# Mutating a minibinder against the transcriptional regulator TtuA

Target, the HTH-type transcriptional regulator TtuA: MLMIMDTMLSLRVFCLVAEFKSFTGAAGRLNLSPAMVSKHVMHLEKRLGSRLLNRTSRSVTLTETGALYFSQTKQMLEGLDELEASIGNVTVAPRGTLKFSAPVWAASSGFVDLLAEYNQHYPDVSLDMDLSGRITNMVDEGFDLALRAMSSDRLDPGLVARPLATIEFRLMASPDYLNHAGRPQTIAGLNGHAMLRYNGISVSESIFFGSHNERLKVTVRNVLLSSNETLLHLAALRGMGMVFLPEWLVAEDLKAGRLELLFPETIGVSNTLHAVYPSRKYLSAKVRTFIDFLVLRSPQLF

Starting binder, 77 residues: MMDLEIENMTKEEQKEFMEELAEKLSKLPYEEAAKEIRNDLSKLTGGSPEGYELFKRTFPILAEGYEKIYEEAKKRR

The predicted pose of the binder on its target:
């Protein structure tokens, strides 16, 4: 008997087996026998000429090929579901894992409150947040979006950037540091001061401070270098030196007098935080709702 | 992410930045200088050919500066 397997169903079966790491779990969800679930996966593997799943005595895991196939086909099926819902005037409930990246300094209690609120509205969405700050090939690495503070004119074709908020970066130090190191009266007076320096790339002892007609090269002593802004923030609170951080991040410290801004009228950088994601006509419900939520809530957070 | 410093530099400031980095790295043996350059470029480009081409288009002064520093370091090998 010649049986033409529904490739679309086989794709959905495979994605559920991969998500649940279980043939019987997927079978239960789809109201199929475990034998039929296995048959769908084997059909797909035969069609592709490659194993997608490893079957050990303890668990079901993805092969390297299977992991790539899962991430790509899952996104395609989600987009198809959104398209079909839009034609039928049906709303697709957000579900699944939303994977995104963000800068280290975005990981704050305020941002966690935002994530908690999103989860309350959409409890079937799991949030998988990466703080590496690297975004090379978002689709191939399975990221649904990235949060980046950047100029939007430096975006690769095929990506969309939605502005979320303007972030003001300021130079600051604790009163204790300033009291023992000296309080600079001019930007030139910053020369020789201790700096808690972000070192995402190699840096010299020079920093260009100021804006417009008042830009000046200042020589500092880099006394702590790190790519982790949280560490630099904590070190600044201990009076170790000056630091350059987002103002919103330290708002409570400024109000309490634990940190003071240095020359805020002339020293500062303004960048826009964006949600960056692939340009697609039909975004999955989880991606669309998360982006919309970020756009709504970012002005109040940042 | 310290792309903030770079994104807000004028072309003249980018030249000064690269000159000072060149001076700093000129004091290192080839292997140490090459490692610093590779680490920086990896962070600036994401380590991909597409990221590198974007970096070269966006920051040609920095890209040329890193190439010059690397070639000078090779002479010390």
């Amino acid at each position: 008997m010649l049986m033409i397997m529904d490739t679309m169903l086989s794709l959905r079966v495979f994605c559920l087996v991969a998500e649940f790491k279980s043939f019987t779990g997927a079978a239960g969800r789809l109201n199929l026998s475990p034998a039929m679930v296995s048959k769908h996966v084997m059909h797909l593997e035969k069609r592709l000429g490659s194993r997608l799943l490893n079957r050990t005595s303890r668990s079901v895991t993805l092969t390297e090929t299977g992991a790539l196939y899962f991430s790509q086909t899952k996104q395609m099926l989600e987009g198809l579901d959104e398209l079909e819902a839009s034609i039928g005037n049906v709303t697709v409930a957000p579900r699944g894992t939303l994977k995104f990246s963000a800068p280290v300094w975005a990981a704050s209690s305020g941002f966690v409150d935002l994530l908690a609120e999103y989860n309350q509205h959409y409890p079937d969405v799991s949030l998988d947040m990466d703080l590496s700050g690297r975004i090379t090939n978002m689709v191939d690495e399975g990221f649904d979006l990235a949060l980046r503070a950047m100029s939007s004119d430096r975006l690769d074709p095929g990506l969309v950037a939605r502005p979320l908020a303007t972030i003001e970066f300021r130079l600051m130090a604790s009163p204790d540091y300033l009291n023992h190191a000296g309080r600079p009266q001019t930007i030139a007076g910053l020369n020789g001061h201790a700096m808690l320096r972000y070192n995402g790339i190699s840096v010299s002892e020079s920093i260009f401070f100021g804006s417009h007609n008042e830009r000046l090269k200042v020589t500092v002593r880099n006394v702590l270098l790190s790519s982790n802004e949280t560490l630099l923030h904590l070190a600044a609170l201990r009076g170790m030196g000056m630091v350059f951080l987002p103002e919103w991040l330290v708002a409570e410290d400024l109000k309490a007098g634990r940190l003071e801004l240095l020359f805020p009228e002339t020293i500062g950088v303004s960048n826009t935080l964006h949600a960056v994601y692939p340009s697609r006509k039909y975004l999955s419900a989880k991606v669309r709702t998360f982006i919309d939520f970020l756009v709504l809530r970012s002005p109040q957070l940042f | 992410m310290m792309d903030l410093e770079i994104e807000n530099m004028t072309k003249e400031e980018q030249k000064e930045f690269m000159e000072e980095l060149a001076e700093k790295l000129s004091k290192l043996p080839y292997e140490e200088a090459a490692k610093e350059i590779r680490n920086d470029l990896s962070k600036l480009t994401g380590g991909s050919p597409e990221g590198y081409e974007l970096f070269k288009r966006t920051f040609p002064i920095l890209a040329e500066g890193y190439e010059k520093i690397y070639e000078e370091a090779k002479k010390r090998r």

The starting binder gathered three helices around target loop residues G200 to S204, with further contacts at F169, F208 and K217, while its fourth helix reached R154. Below, residues numbered above 100 are the target's and the rest are the binder's. All structures and binding effects were computed, not measured.

## The N-terminal helix and the R154 edge

Round 1 combined L4V and E16D. L4 had rested on F169, while E16 lay against F208 and formed a salt bridge with K217. The predicted effect on affinity was beneficial, and the mutant became the parent, the design carried forward. V4 added N271, D16 kept its bridge, and M1 settled against F169, Y198 and E229, although E5 lost a bridge to R197. Shorter side chains may have allowed a closer fit, but neither mutation could be credited alone.

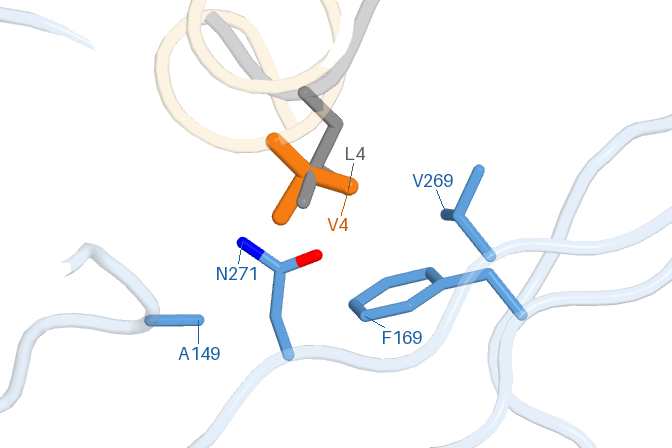
L4V near F169, V269 and N271, with the old side chain gray, the new one orange and target residues blue. Here and below, any dashes link polar atoms that lie close in one sampled model; the text goes by what most predictions agree on, which may be fewer bonds.

Round 2 paired E7Q with T58N. E7 had touched M150, hydrogen-bonded to the S151 backbone and bridged to R154, which T58 also contacted. The computed verdict was sharply reduced binding, so the parent stayed. The mutant could not be placed reliably, leaving the cause unresolved.

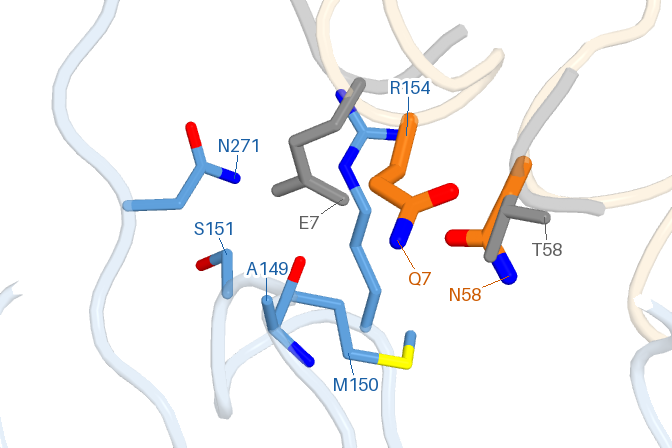
E7Q and T58N laid onto the parent's pose, near M150, S151 and R154.

Round 3 tried G46S and F59E, both in loops. G46 had shared a backbone hydrogen bond with I135, and F59 had leaned on R154. Honestly, the mutant looked like a step backward in predicted binding, and it was dropped. E59 bridged to R154, but the binder shifted, S46 bonded to D156, and positions 2 to 4 lost contacts. Glycine may have allowed a loop shape that serine disfavored.

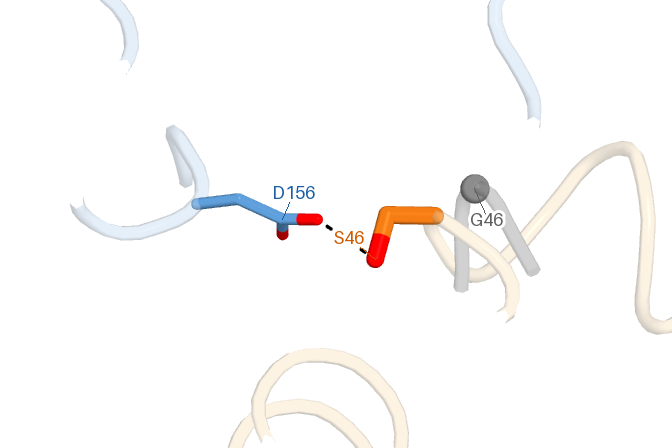
G46S near D156, with the old binder laid onto the new pose.

Round 4 introduced M2L and F59Y. M2 had touched R134, Y198 and I201, and F59 only R154. In this model, the pair appeared to improve binding, and both were kept. L2 gained a backbone hydrogen bond to Y198, while Y59 both lay against R154 and hydrogen-bonded to it. Tyrosine plausibly suited arginine by offering a ring plus a hydroxyl, though either mutation could have supplied the gain.

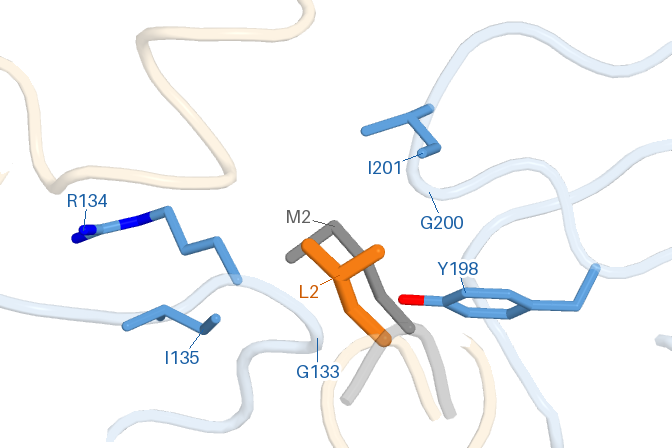
M2L beside R134, Y198 and I201.

Round 5 made R57V and T58E in helix 4, where R57 had grazed P157 and T58 had rested on R154. The expected effect on affinity was strongly detrimental, and neither was kept. No dependable pose emerged. Removing a positive charge and adding a negative one near D153 and D156 may have caused repulsion.

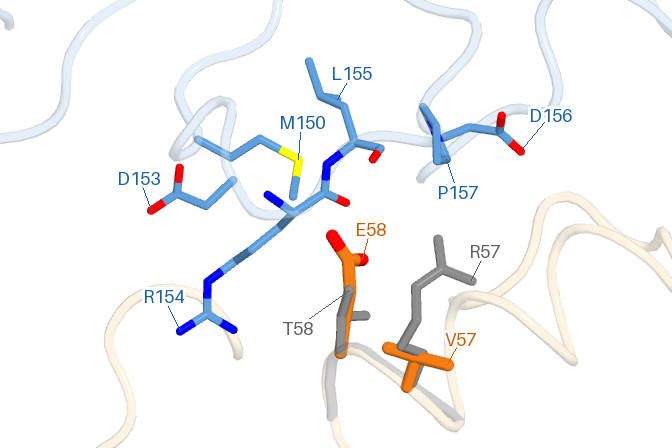
R57V and T58E laid onto the parent's pose, near D153, R154, D156 and P157.

## Around R148 and the I135 and I201 loops

Round 6 combined D3N and L21D. D3 had bridged to R148 and touched M150, whereas L21, in helix 2, only brushed S202. The modelled verdict was greatly reduced binding, so both were discarded. With no trustworthy pose, two explanations remained open: neutralizing D3 removed a useful ion pair, or a charge at position 21 disturbed the binder's own packing.

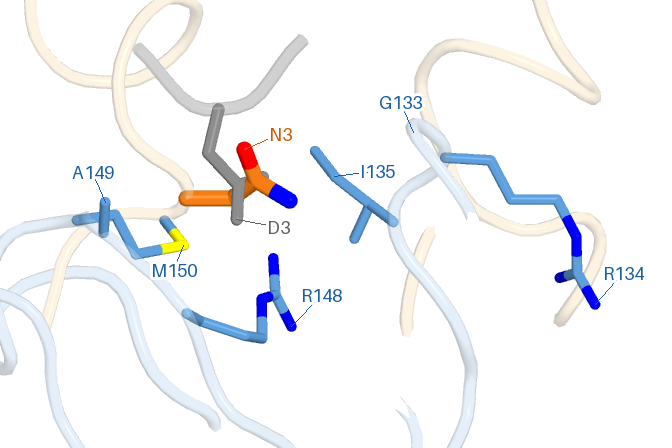
D3N laid onto the parent's pose, near R148, A149 and M150.

Round 7 tested K43E with E50Q. K43, in helix 3, had lain against R134 and hydrogen-bonded to the backbones of I135 and G200. E50 had sat near the similarly charged D140. Frankly, the prediction looked like a long step backward, and the parent stood. The binder found no convincing placement. Glutamate cannot donate a side-chain hydrogen bond to a carbonyl as lysine can, which may have outweighed any relief near D140.

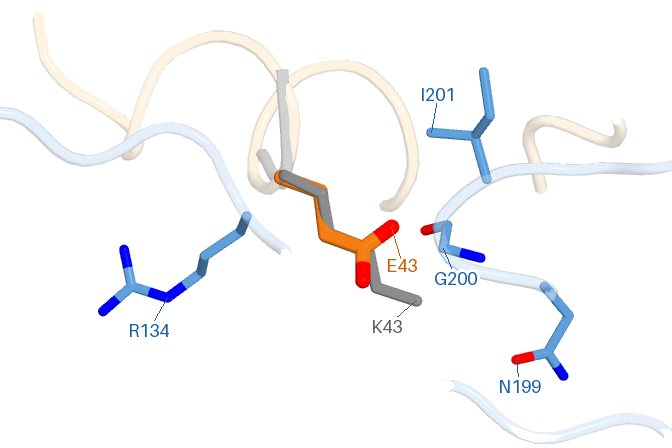
K43E laid onto the parent's pose, near R134, G200 and I201.

Round 8 brought D16L and D40K. D16 had touched F208 and bridged to K217, while D40, in helix 3, had contacted I201 and hydrogen-bonded to S202's side chain and backbone. In this model, the pair left the binder far worse at binding, and it was set aside. The pose shifted, L16 retained only F208, and K40 merely skimmed I201 and V203. Losing either carboxylate could have been costly.

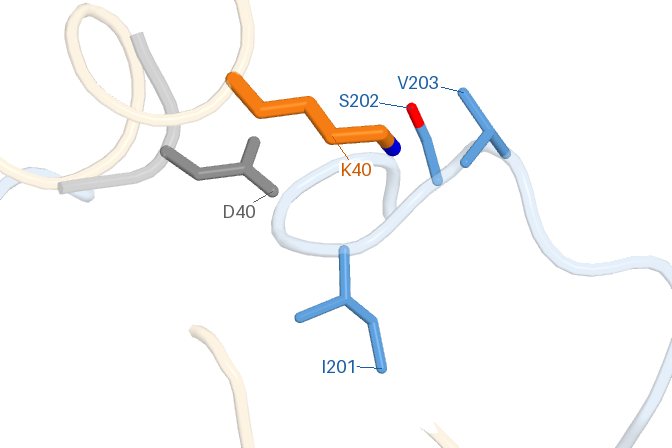
D40K beside I201, S202 and V203.

Round 9 changed only S48A, at a loop serine that had hydrogen-bonded to N137. The predicted effect on affinity was severely detrimental, so serine stayed. A48 made no lasting target contact. Since only a hydroxyl had been removed, that group probably anchored the loop to N137 or helped hold its shape.

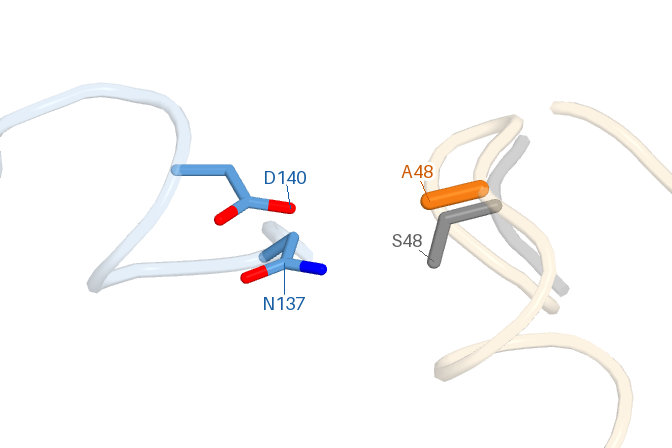
S48A near N137 and D140.

## The M150 to D156 stretch and the F169 patch

Round 10 took T58N alone, at the threonine lying against R154. The computed verdict was improved binding, and this became the parent. N58 kept that contact and added a hydrogen bond to the R154 backbone, which its amide was probably better placed to reach. That cast suspicion on E7Q in round 2, although the parent had since changed.

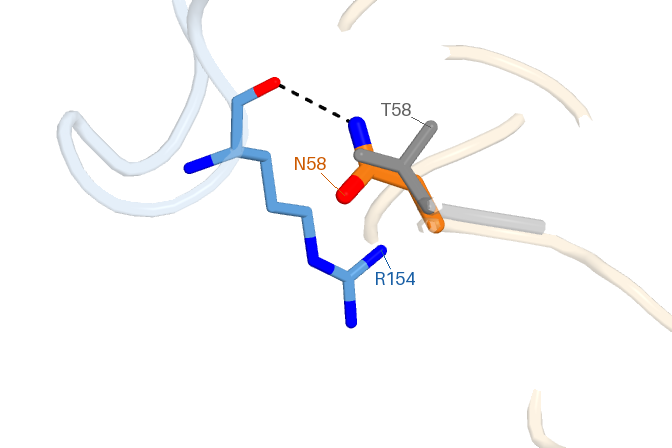
T58N beside R154.

Round 11 paired E7Q with Q14A. E7 had touched M150 and hydrogen-bonded to S151's side chain and backbone, while Q14 had no consistent target partner. Honestly, predicted binding looked like a wash, and the parent was retained. Q7 stayed on M150 and bonded to the backbones of A149 and S151, perhaps compensating for what glutamate had provided.

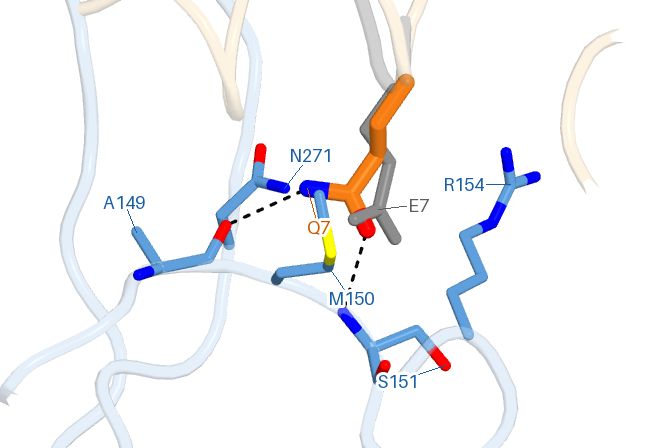
E7Q near A149, M150 and S151.

Round 12 tried M1I and L54W. M1 had nestled among F169, Y198, E229, F244 and L245, and L54, in helix 4, had rested on L155 and D156. In this model, the pair appeared to weaken binding, and it was not kept. I1 held only Y198 and E229, W54 reached I135, M150 and the R154 backbone, and E7 lost contacts. Branched isoleucine may have filled the patch less well than flexible methionine, or tryptophan may have crowded E7.

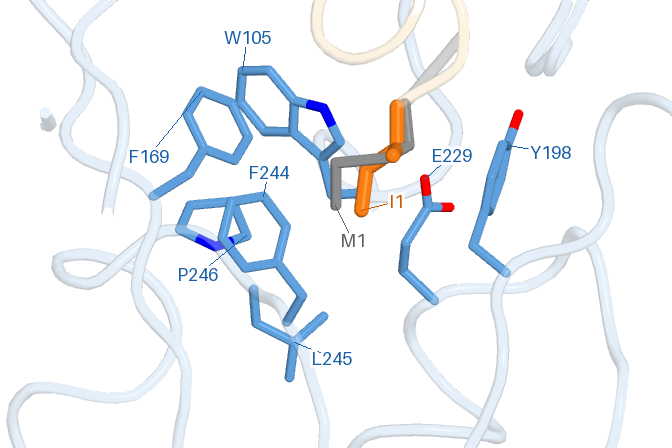
M1I among F169, Y198, E229, F244 and L245.

Round 13 isolated E7Q, again replacing the glutamate that held M150 and S151. The expected effect on affinity was strongly detrimental, so E7 stayed. The binder adopted a different pose, with Q7 only grazing G133, R148 and A149. Glutamine seemed a less dependable anchor, but the contacts did not explain why it had been tolerated alongside Q14A.

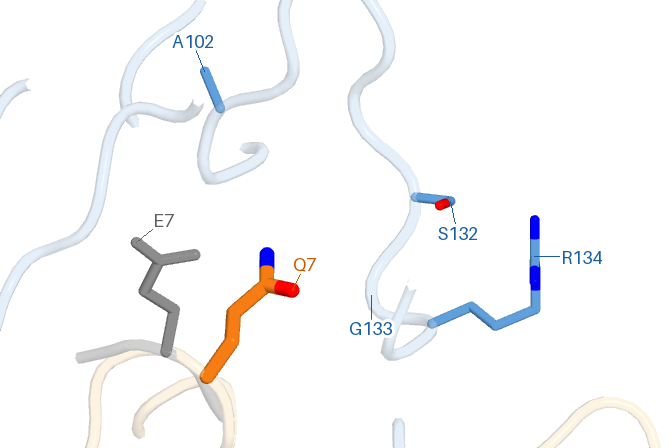
E7Q near S132, G133 and R134, with the old binder laid onto the new pose.

Round 14 combined E7D, at that same S151 contact, with L44W, whose leucine had leaned on I201. The modelled verdict was much reduced binding, and both were dropped. D7 bonded to S151 and N271 and bridged to R154, and W44 still touched I201. However, L2 and D3 lost hydrogen bonds and K43 left R134. The shorter acid or the bulkier ring may have strained the surrounding fit.

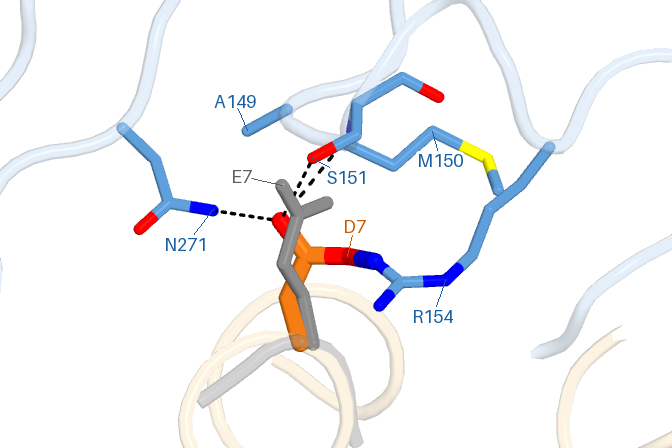
E7D near S151, R154 and N271.

Round 15 made N58I, replacing the asparagine that had touched R154 and bonded to its backbone. This one honestly looked like a step backward in predicted binding, and N58 stayed. I58 kept the packing without the hydrogen bond, supporting the idea that the amide was what helped there.

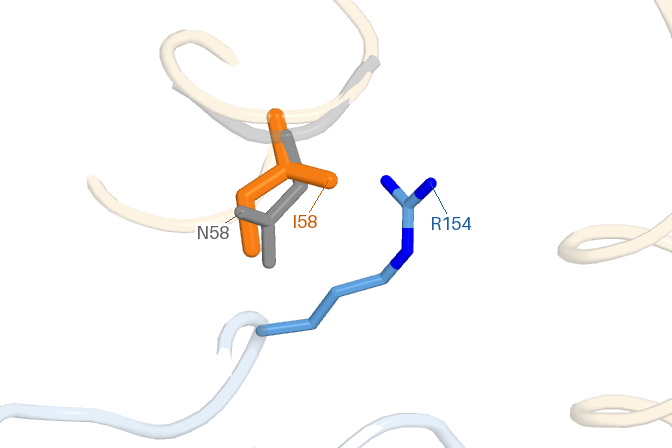
N58I beside R154.

## The whole interface

The best design came from round 10. It carried M2L, L4V, E16D, T58N and F59Y, had a confidently modelled interface, and was predicted to bind far better than the starting binder.

Final sequence: MLDVEIENMTKEEQKDFMEELAEKLSKLPYEEAAKEIRNDLSKLTGGSPEGYELFKRNYPILAEGYEKIYEEAKKRR

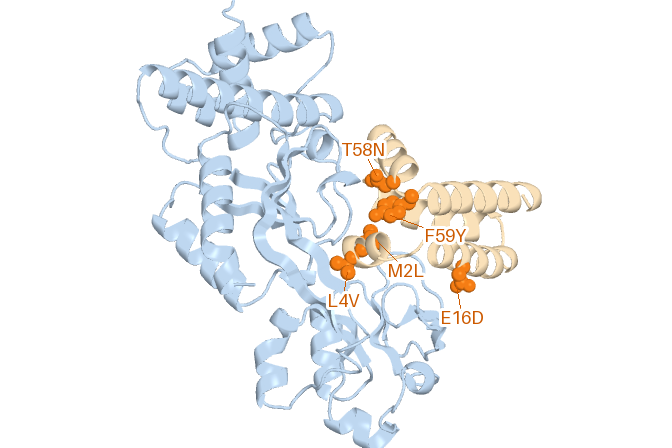
The final complex, with the target pale blue, the binder pale orange and side chains that differ from the start as orange spheres.

The predictions favored a closely fitted N-terminus: methionine at binder position 1 in the largely hydrophobic F169 patch, modest aliphatic residues at 2 and 4, aspartate at 3 facing R148, and glutamate at 7 on S151. At R154, they favored packing combined with hydrogen bonding, from asparagine at 58 and tyrosine at 59. Elsewhere, the preferred design used acids at 16 and 20 for K217, hydrophobic residues at 17 and 44 on I201, aspartate at 40 for S202, lysine at 43 for G200, and serine at 48 for N137.

Only positions 7, 48 and 58 were tested singly, so the other preferences are less certain. Overall, the predictions favored keeping the polar anchors and G46, and avoiding charge reversals at 40 and 43, acids at 21, 58 and 59, and tryptophan at 44 and 54.